# Mutating a helical minibinder against a Hallella sigma subunit

The target was an RNA polymerase sigma subunit from Hallella, or possibly a single domain of it. Sigma subunits direct bacterial RNA polymerase to promoters.

Target sequence: MDALSNRLAAFLRLMRSSALLITDGDRANMDVLLTMLGALDKDIVESYFGLRNQAPQSVEQLAAKHHISVEQMQHIIDTDLRRIAISPEWQMMWRKLPELVKKRAEAMHL

Starting minibinder, 75 residues: PDYRRARQRILRAQRTLDPEEARRVARRIIRELRREILAAGGTRDGFLKLKAFASMARYRLKLFAREVRRRRAES

Here is the predicted structure of the unmutated complex.
Amino acid sequence: MDALSNRLAAFLRLMRSSALLITDGDRANMDVLLTMLGALDKDIVESYFGLRNQAPQSVEQLAAKHHISVEQMQHIIDTDLRRIAISPEWQMMWRKLPELVKKRAEAMHL
Amino acid sequence: PDYRRARQRILRAQRTLDPEEARRVARRIIRELRREILAAGGTRDGFLKLKAFASMARYRLKLFAREVRRRRAES
Repeated sequence: MDALSNRLAAFLRLMRSSALLITDGDRANMDVLLTMLGALDKDIVESYFGLRNQAPQSVEQLAAKHHISVEQMQHIIDTDLRRIAISPEWQMMWRKLPELVKKRAEAMHL
Repeated sequence: PDYRRARQRILRAQRTLDPEEARRVARRIIRELRREILAAGGTRDGFLKLKAFASMARYRLKLFAREVRRRRAES
């Protein structure tokens, strides 16, 4: 994944792990961004990152659930992340985040 | 990495998006938000999502207006 997609992925991991650092407004912003993907892709990304009070699912689990190869599922996730990562809406959201939040997200490397 | 240059190239490509696609995306977002607001019973979460959508839509329109002005300056 490229640097833009990695930043988004790190934020999504922080959103799952930190109830206090990520505001309800930021969660609403991300929900709208994920809605831009469409219902199927939104569900896939939310499941992969374990959002909305669910356990994270592996690429293998998601591939089996959707009856496609692991490689095809990985491509879908990577493409979805990149689509949001390059969007002007996400870049506006990132710019407005407090510096503490940005630093914590950047520390959430894979 | 040169994040700024990469971002500029990608954002330029996004500014040429098909208006019909943008309309389809907006309809999808409105439909999903209506469904979630109804499920939440008009709660604070629903209001926050509506506010988020409006802010992002306004920003997208601002960028589109800038692109139209840029194209007119080139013609």

The site was mostly helical. One stretch of the target presented acidic D24 and D31, polar N29 and T35, and nonpolar A28, V32, L33 and M36, while another contributed P88, E89 and M92. Helix 3 of the starting binder spanned both, with further contacts from helices 1 and 2.

All structures and binding effects described here were computed, not measured. Each mutant was built on the best design so far, the incumbent, and compared with it.

## Helix 3 along the target's D24–L33 stretch

The first mutation was L48→F, at a binder leucine that rested against target D24. The predicted effect was negative, and leucine stayed. The mutant had no reliable pose, so it could only be inferred that a rigid aromatic ring fitted poorly beside the aspartate.

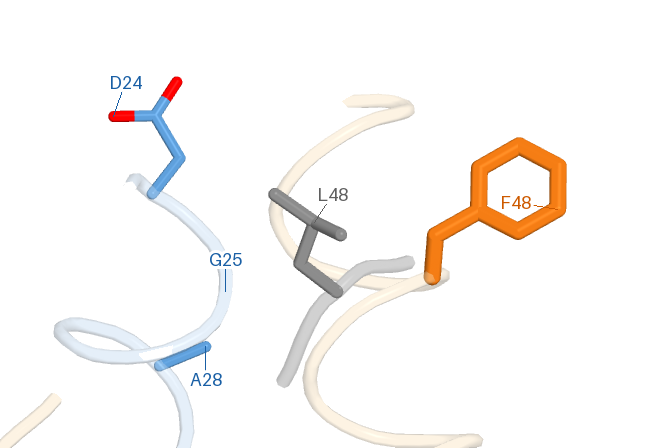
L48→F laid onto the incumbent's pose near target D24, G25 and A28, with the old side chain gray, the new one orange and target residues blue. Each close-up shows one of several predicted models, with close polar atoms joined by dashes; the text follows the consensus of the predictions, so the two can differ.

Binder M56 lay among target N29, V32, L33 and E89, and M56→T shortened it. Predicted affinity fell, and the binder could not be placed with confidence. Threonine, polar and branched next to the backbone, probably could not fill the space that methionine reached.

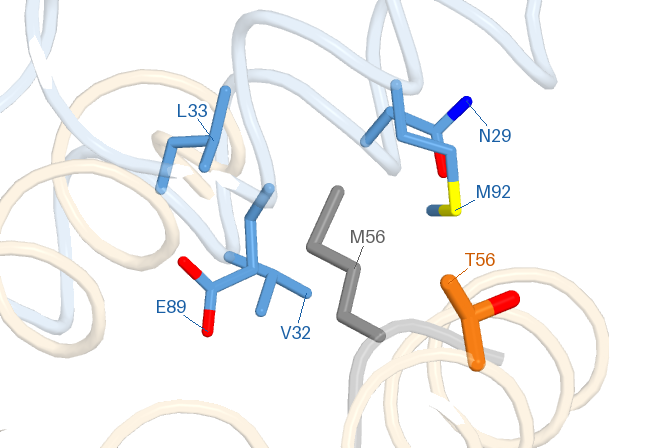
M56→T laid onto the incumbent's pose, with target N29, V32, L33, E89 and M92.

A52→S added a hydroxyl to a binder alanine that touched target A28 and N29. This mutant was predicted to bind far more tightly and became the incumbent. The serine hydrogen-bonded to target N29, and the pose shifted. On binder helix 1, Y3 now met target V32, while R4 lay against target M36 and hydrogen-bonded to its backbone. On binder helix 2, R28 let go of target M36 and G38, and I29 left target T35. The gain may have owed more to this reseating than to the serine's hydrogen bond itself.

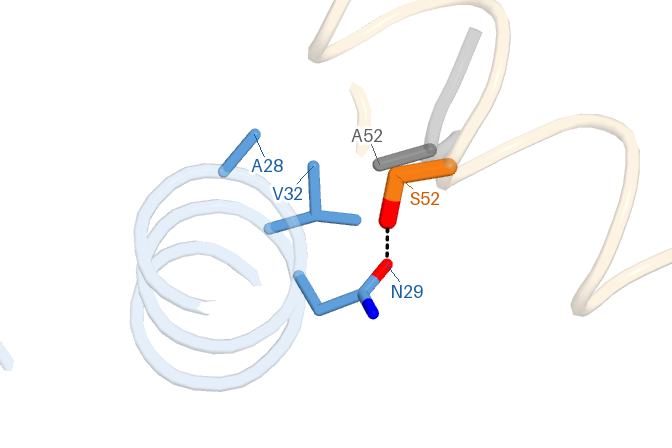
A52→S beside target A28, N29 and V32.

R44→Q removed the charge from a binder arginine that formed a salt bridge with target D24. The modelled interaction got much weaker, and no dependable pose emerged. Glutamine can hydrogen-bond, but it is shorter and neutral, so the lost charge pairing was the likely cause.

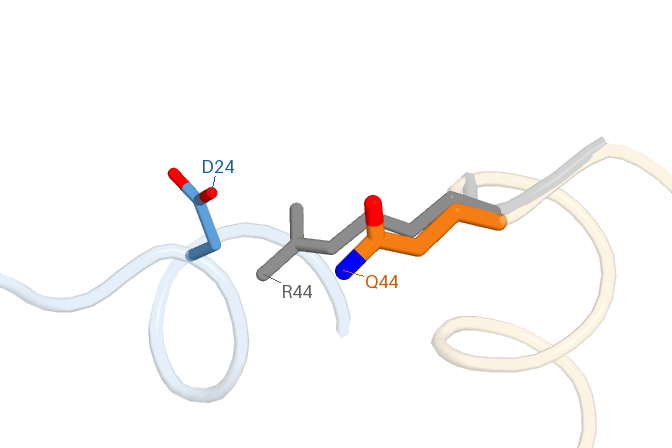
R44→Q laid onto the incumbent's pose, opposite target D24.

The next mutant combined L48→M and K49→P. Binder L48 only grazed target D24 and A28, whereas binder K49 lay across target A28, D31 and V32 and made a salt bridge with D31. The pair was expected to hurt badly, and the complex was left uncertain. Proline was the stronger suspect, since it removes the charge and tends to break helices, but neither mutation was tested alone.

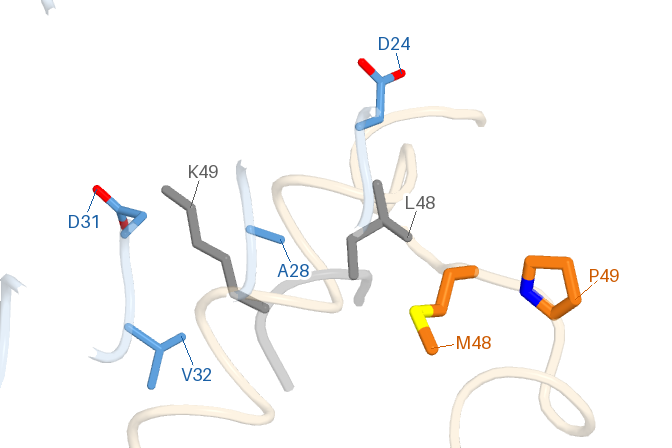
L48→M and K49→P laid onto the incumbent's pose, with target D24, A28, D31 and V32.

L48→F was then tried on the S52 background, where the binder's leucine just brushed target D24 and A28. Predicted affinity fell steeply, again without a trustworthy pose. A light contact apparently did not mean there was room for a ring.

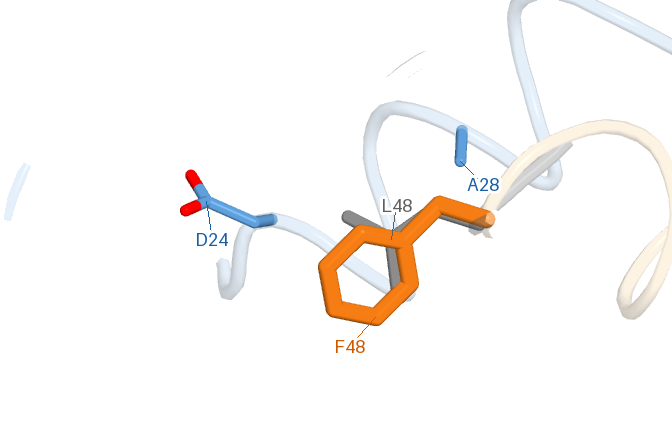
L48→F near target D24 and A28.

## Helices 1 and 2

R7→M and I37→V came together. Binder R7, on helix 1, touched target M36 and formed a salt bridge with target E89; binder I37, on helix 2, had no lasting contact with the target. The predicted effect was positive, and both mutations were carried forward.

M7 kept the contact with target M36 without the salt bridge, V37 still had no steady partner on the target, and binder M56 gained contact with target V32. A nonpolar side chain may have suited the neighbouring target methionine better, but V37 could also have adjusted the binder's own packing, so the credit could not be assigned.

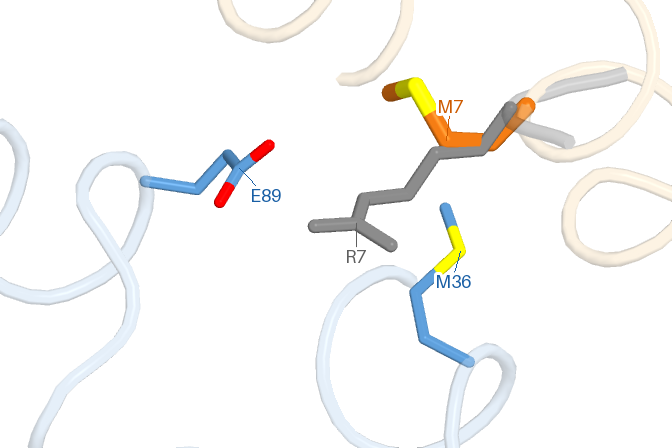
R7→M with target M36 and E89.

## Polar contacts on helix 3

R44→Y and S52→V changed both the binder arginine paired with target D24 and the binder serine hydrogen-bonded to target N29. The mutant was predicted to bind far more weakly, and its placement was unresolved. Tyrosine lacks the positive charge, and valine may have crowded a tight spot. Either or both could have been responsible.

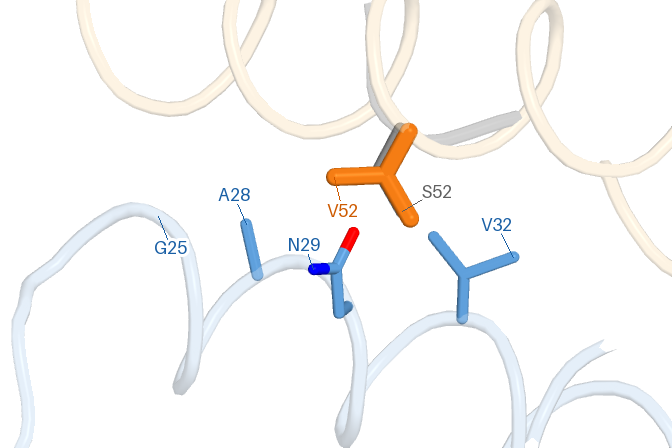
S52→V laid onto the incumbent's pose, among target G25, A28, N29 and V32.

Binder R60 leaned on target P88 and made a salt bridge with target E89. With R60→Y, the modelled interaction got much weaker and no convincing pose remained. Aromatic rings often sit well against proline, but here that presumably could not make up for the lost attraction to the glutamate.

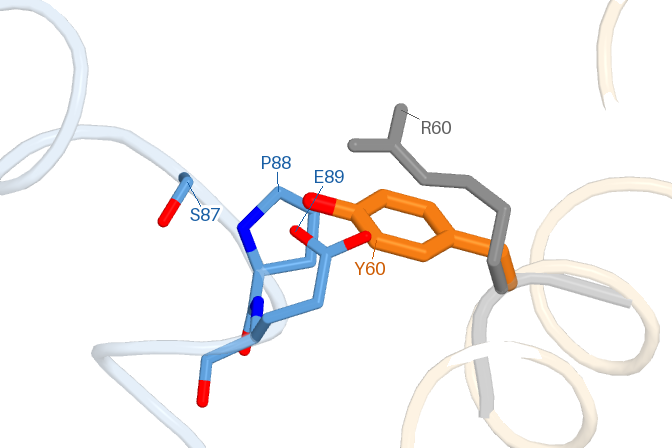
R60→Y laid onto the incumbent's pose, beside target S87, P88 and E89.

## The centre of the interface

M56→F put an aromatic ring where the binder's methionine contacted target N29, V32, L33 and E89. Predicted affinity rose, making this the new incumbent. Phenylalanine kept those neighbours and also reached target M92. Its broad nonpolar face probably filled the space between the two target stretches more completely.

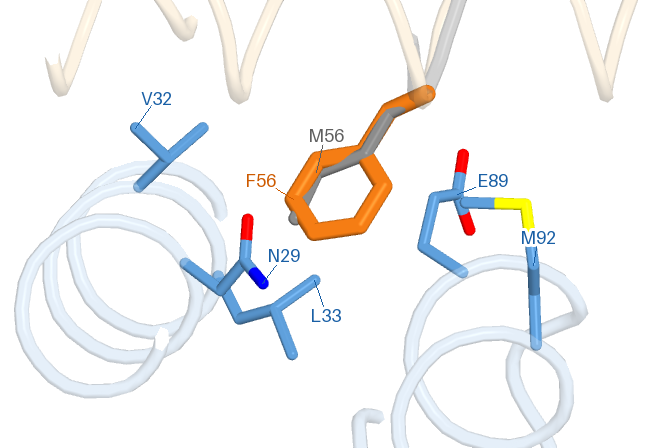
M56→F among target N29, V32, L33, E89 and M92.

S52→A restored the binder's original alanine, removing the hydroxyl bonded to target N29. Predicted affinity was essentially unchanged, and the incumbent kept serine. Alanine still touched N29, so the hydrogen bond looked dispensable in this background. Perhaps the mutations adopted since A52→S now held the pose without it.

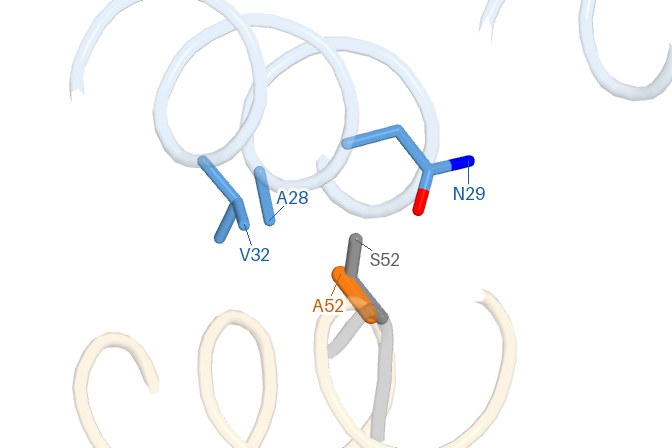
S52→A beside target A28, N29 and V32.

F56→I exchanged the binder ring lying against target N29, V32, L33, E89 and M92 for a branched aliphatic chain. The predicted effect was strongly negative, with no reliable pose. Like threonine, isoleucine branches near the backbone and has limited reach. Hydrophobicity alone therefore seemed insufficient, and length and shape probably mattered too.

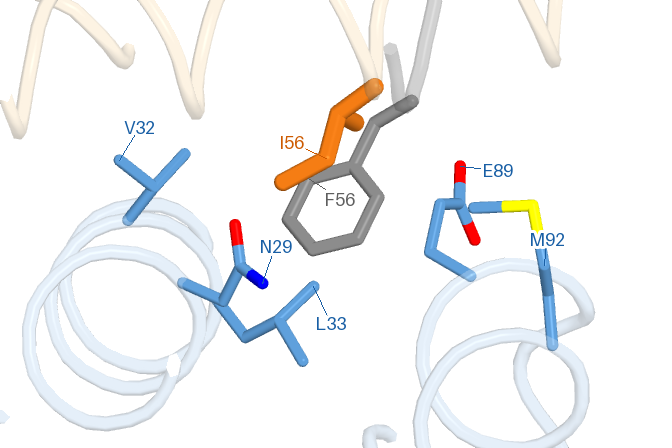
F56→I laid onto the incumbent's pose, with target N29, V32, L33, E89 and M92.

## Around the rim

L63→Y enlarged a binder leucine that sat against target P88. The mutation was expected to hurt considerably. Tyrosine made no persistent target contact, and binder R60 lost its close packing with target E89, though not the salt bridge. The larger ring may have seated poorly by the proline, but these small changes did not fully explain so large a drop.

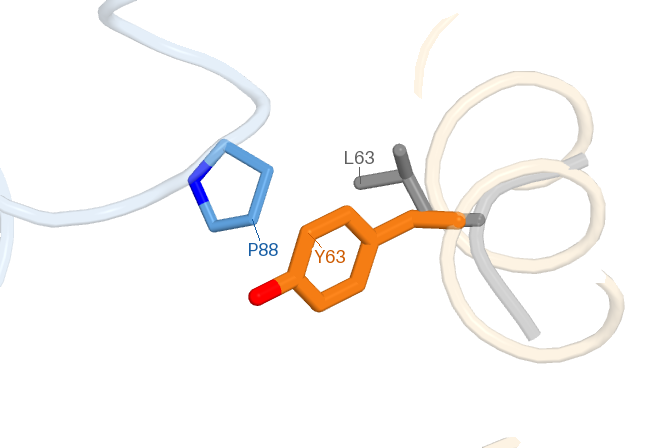
L63→Y near target P88.

On binder helix 1, Y3→F took the hydroxyl off a tyrosine that rested on target V32. The modelled interaction held about steady, and tyrosine was retained. Phenylalanine made the same contact, suggesting that the ring did the packing and the hydroxyl added little.

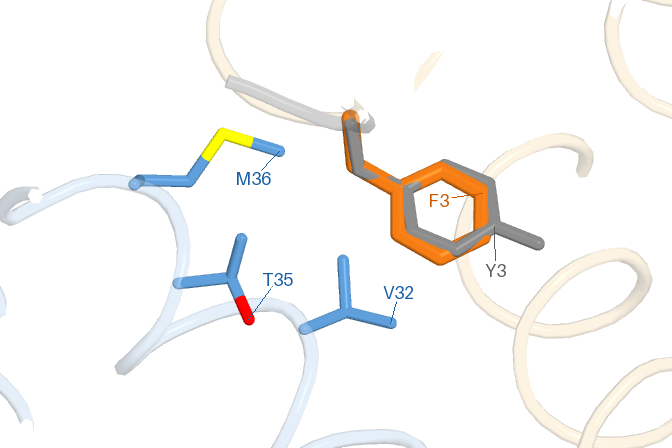
Y3→F with target V32, T35 and M36.

R60→Q placed a neutral amide where the binder's arginine touched target P88 and E89 and paired with the latter's charge. Predicted affinity fell sharply, and the binding mode became uncertain. With both an aromatic and a polar neutral replacement faring poorly, arginine's charge and reach were the likely requirements.

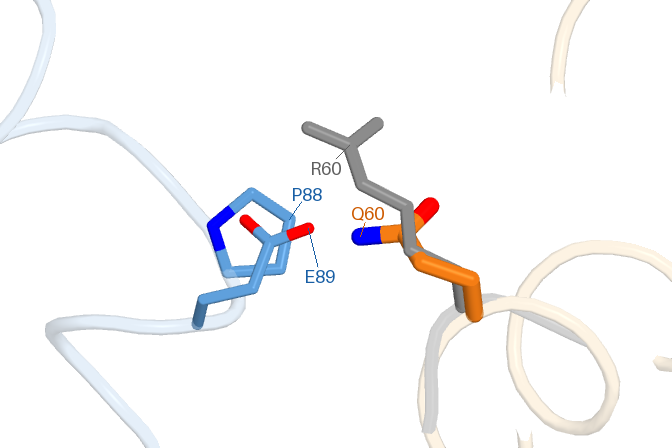
R60→Q laid onto the incumbent's pose, beside target P88 and E89.

R44→K swapped one basic side chain for another where the binder touched target D24 and formed a salt bridge with it. The predicted effect was neutral, and arginine stayed. Lysine preserved the salt bridge. Elsewhere, binder Y3 gained contact with target T35, while binder R4 lost its hydrogen bond to the backbone of target M36 and binder F53 lost contact with that residue. Set beside R44→Q, this suggested that positive charge mattered more here than arginine's particular shape.

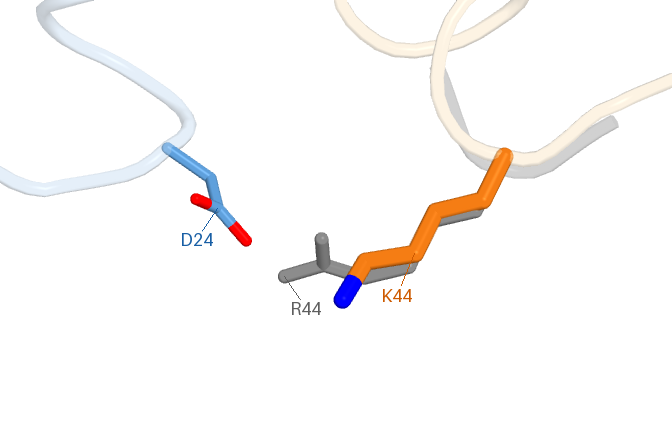
R44→K opposite target D24.

## The whole interface

The best design carried R7→M, I37→V, A52→S and M56→F. It had a confidently modelled interface and was predicted to bind far more tightly than the starting binder.

Final sequence: PDYRRAMQRILRAQRTLDPEEARRVARRIIRELRREVLAAGGTRDGFLKLKSFASFARYRLKLFAREVRRRRAES

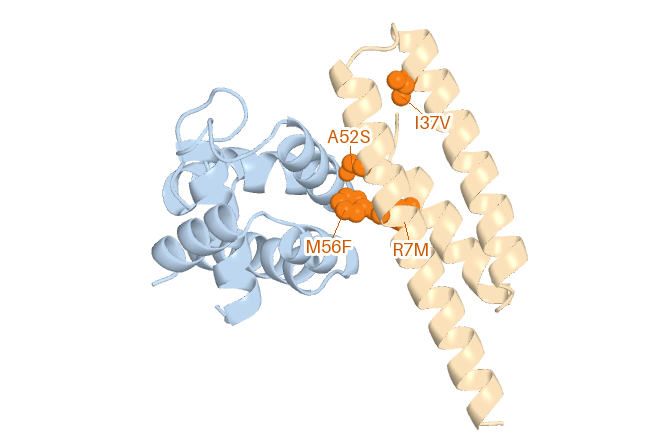
The final complex, with the target pale blue, the binder pale orange and side chains that differ from the start as orange spheres.

The predictions favored a binder whose helix 3 set a nonpolar centre between positive charges. At binder position 56, phenylalanine did best against target V32, L33 and M92, followed by methionine. Binder position 44 called for arginine or lysine opposite target D24, and position 60 for arginine opposite target E89. Binder K49 paired with target D31, although its contribution was never isolated. Binder position 52 suited a small residue beside target N29: serine brought a large predicted gain early, but alanine matched it later.

Around this core, the predictions favored leucine at binder positions 48 and 63 and accepted tyrosine or phenylalanine at position 3. Binder R4, M7 and F53 covered target M36, and binder Y59 lay on target P88 and M92, though none was mutated on its own. The changes to avoid, as modelled, were neutral residues at binder positions 44 and 60, short branched side chains at 56, aromatic rings at 48 and 63, and probably proline within helix 3.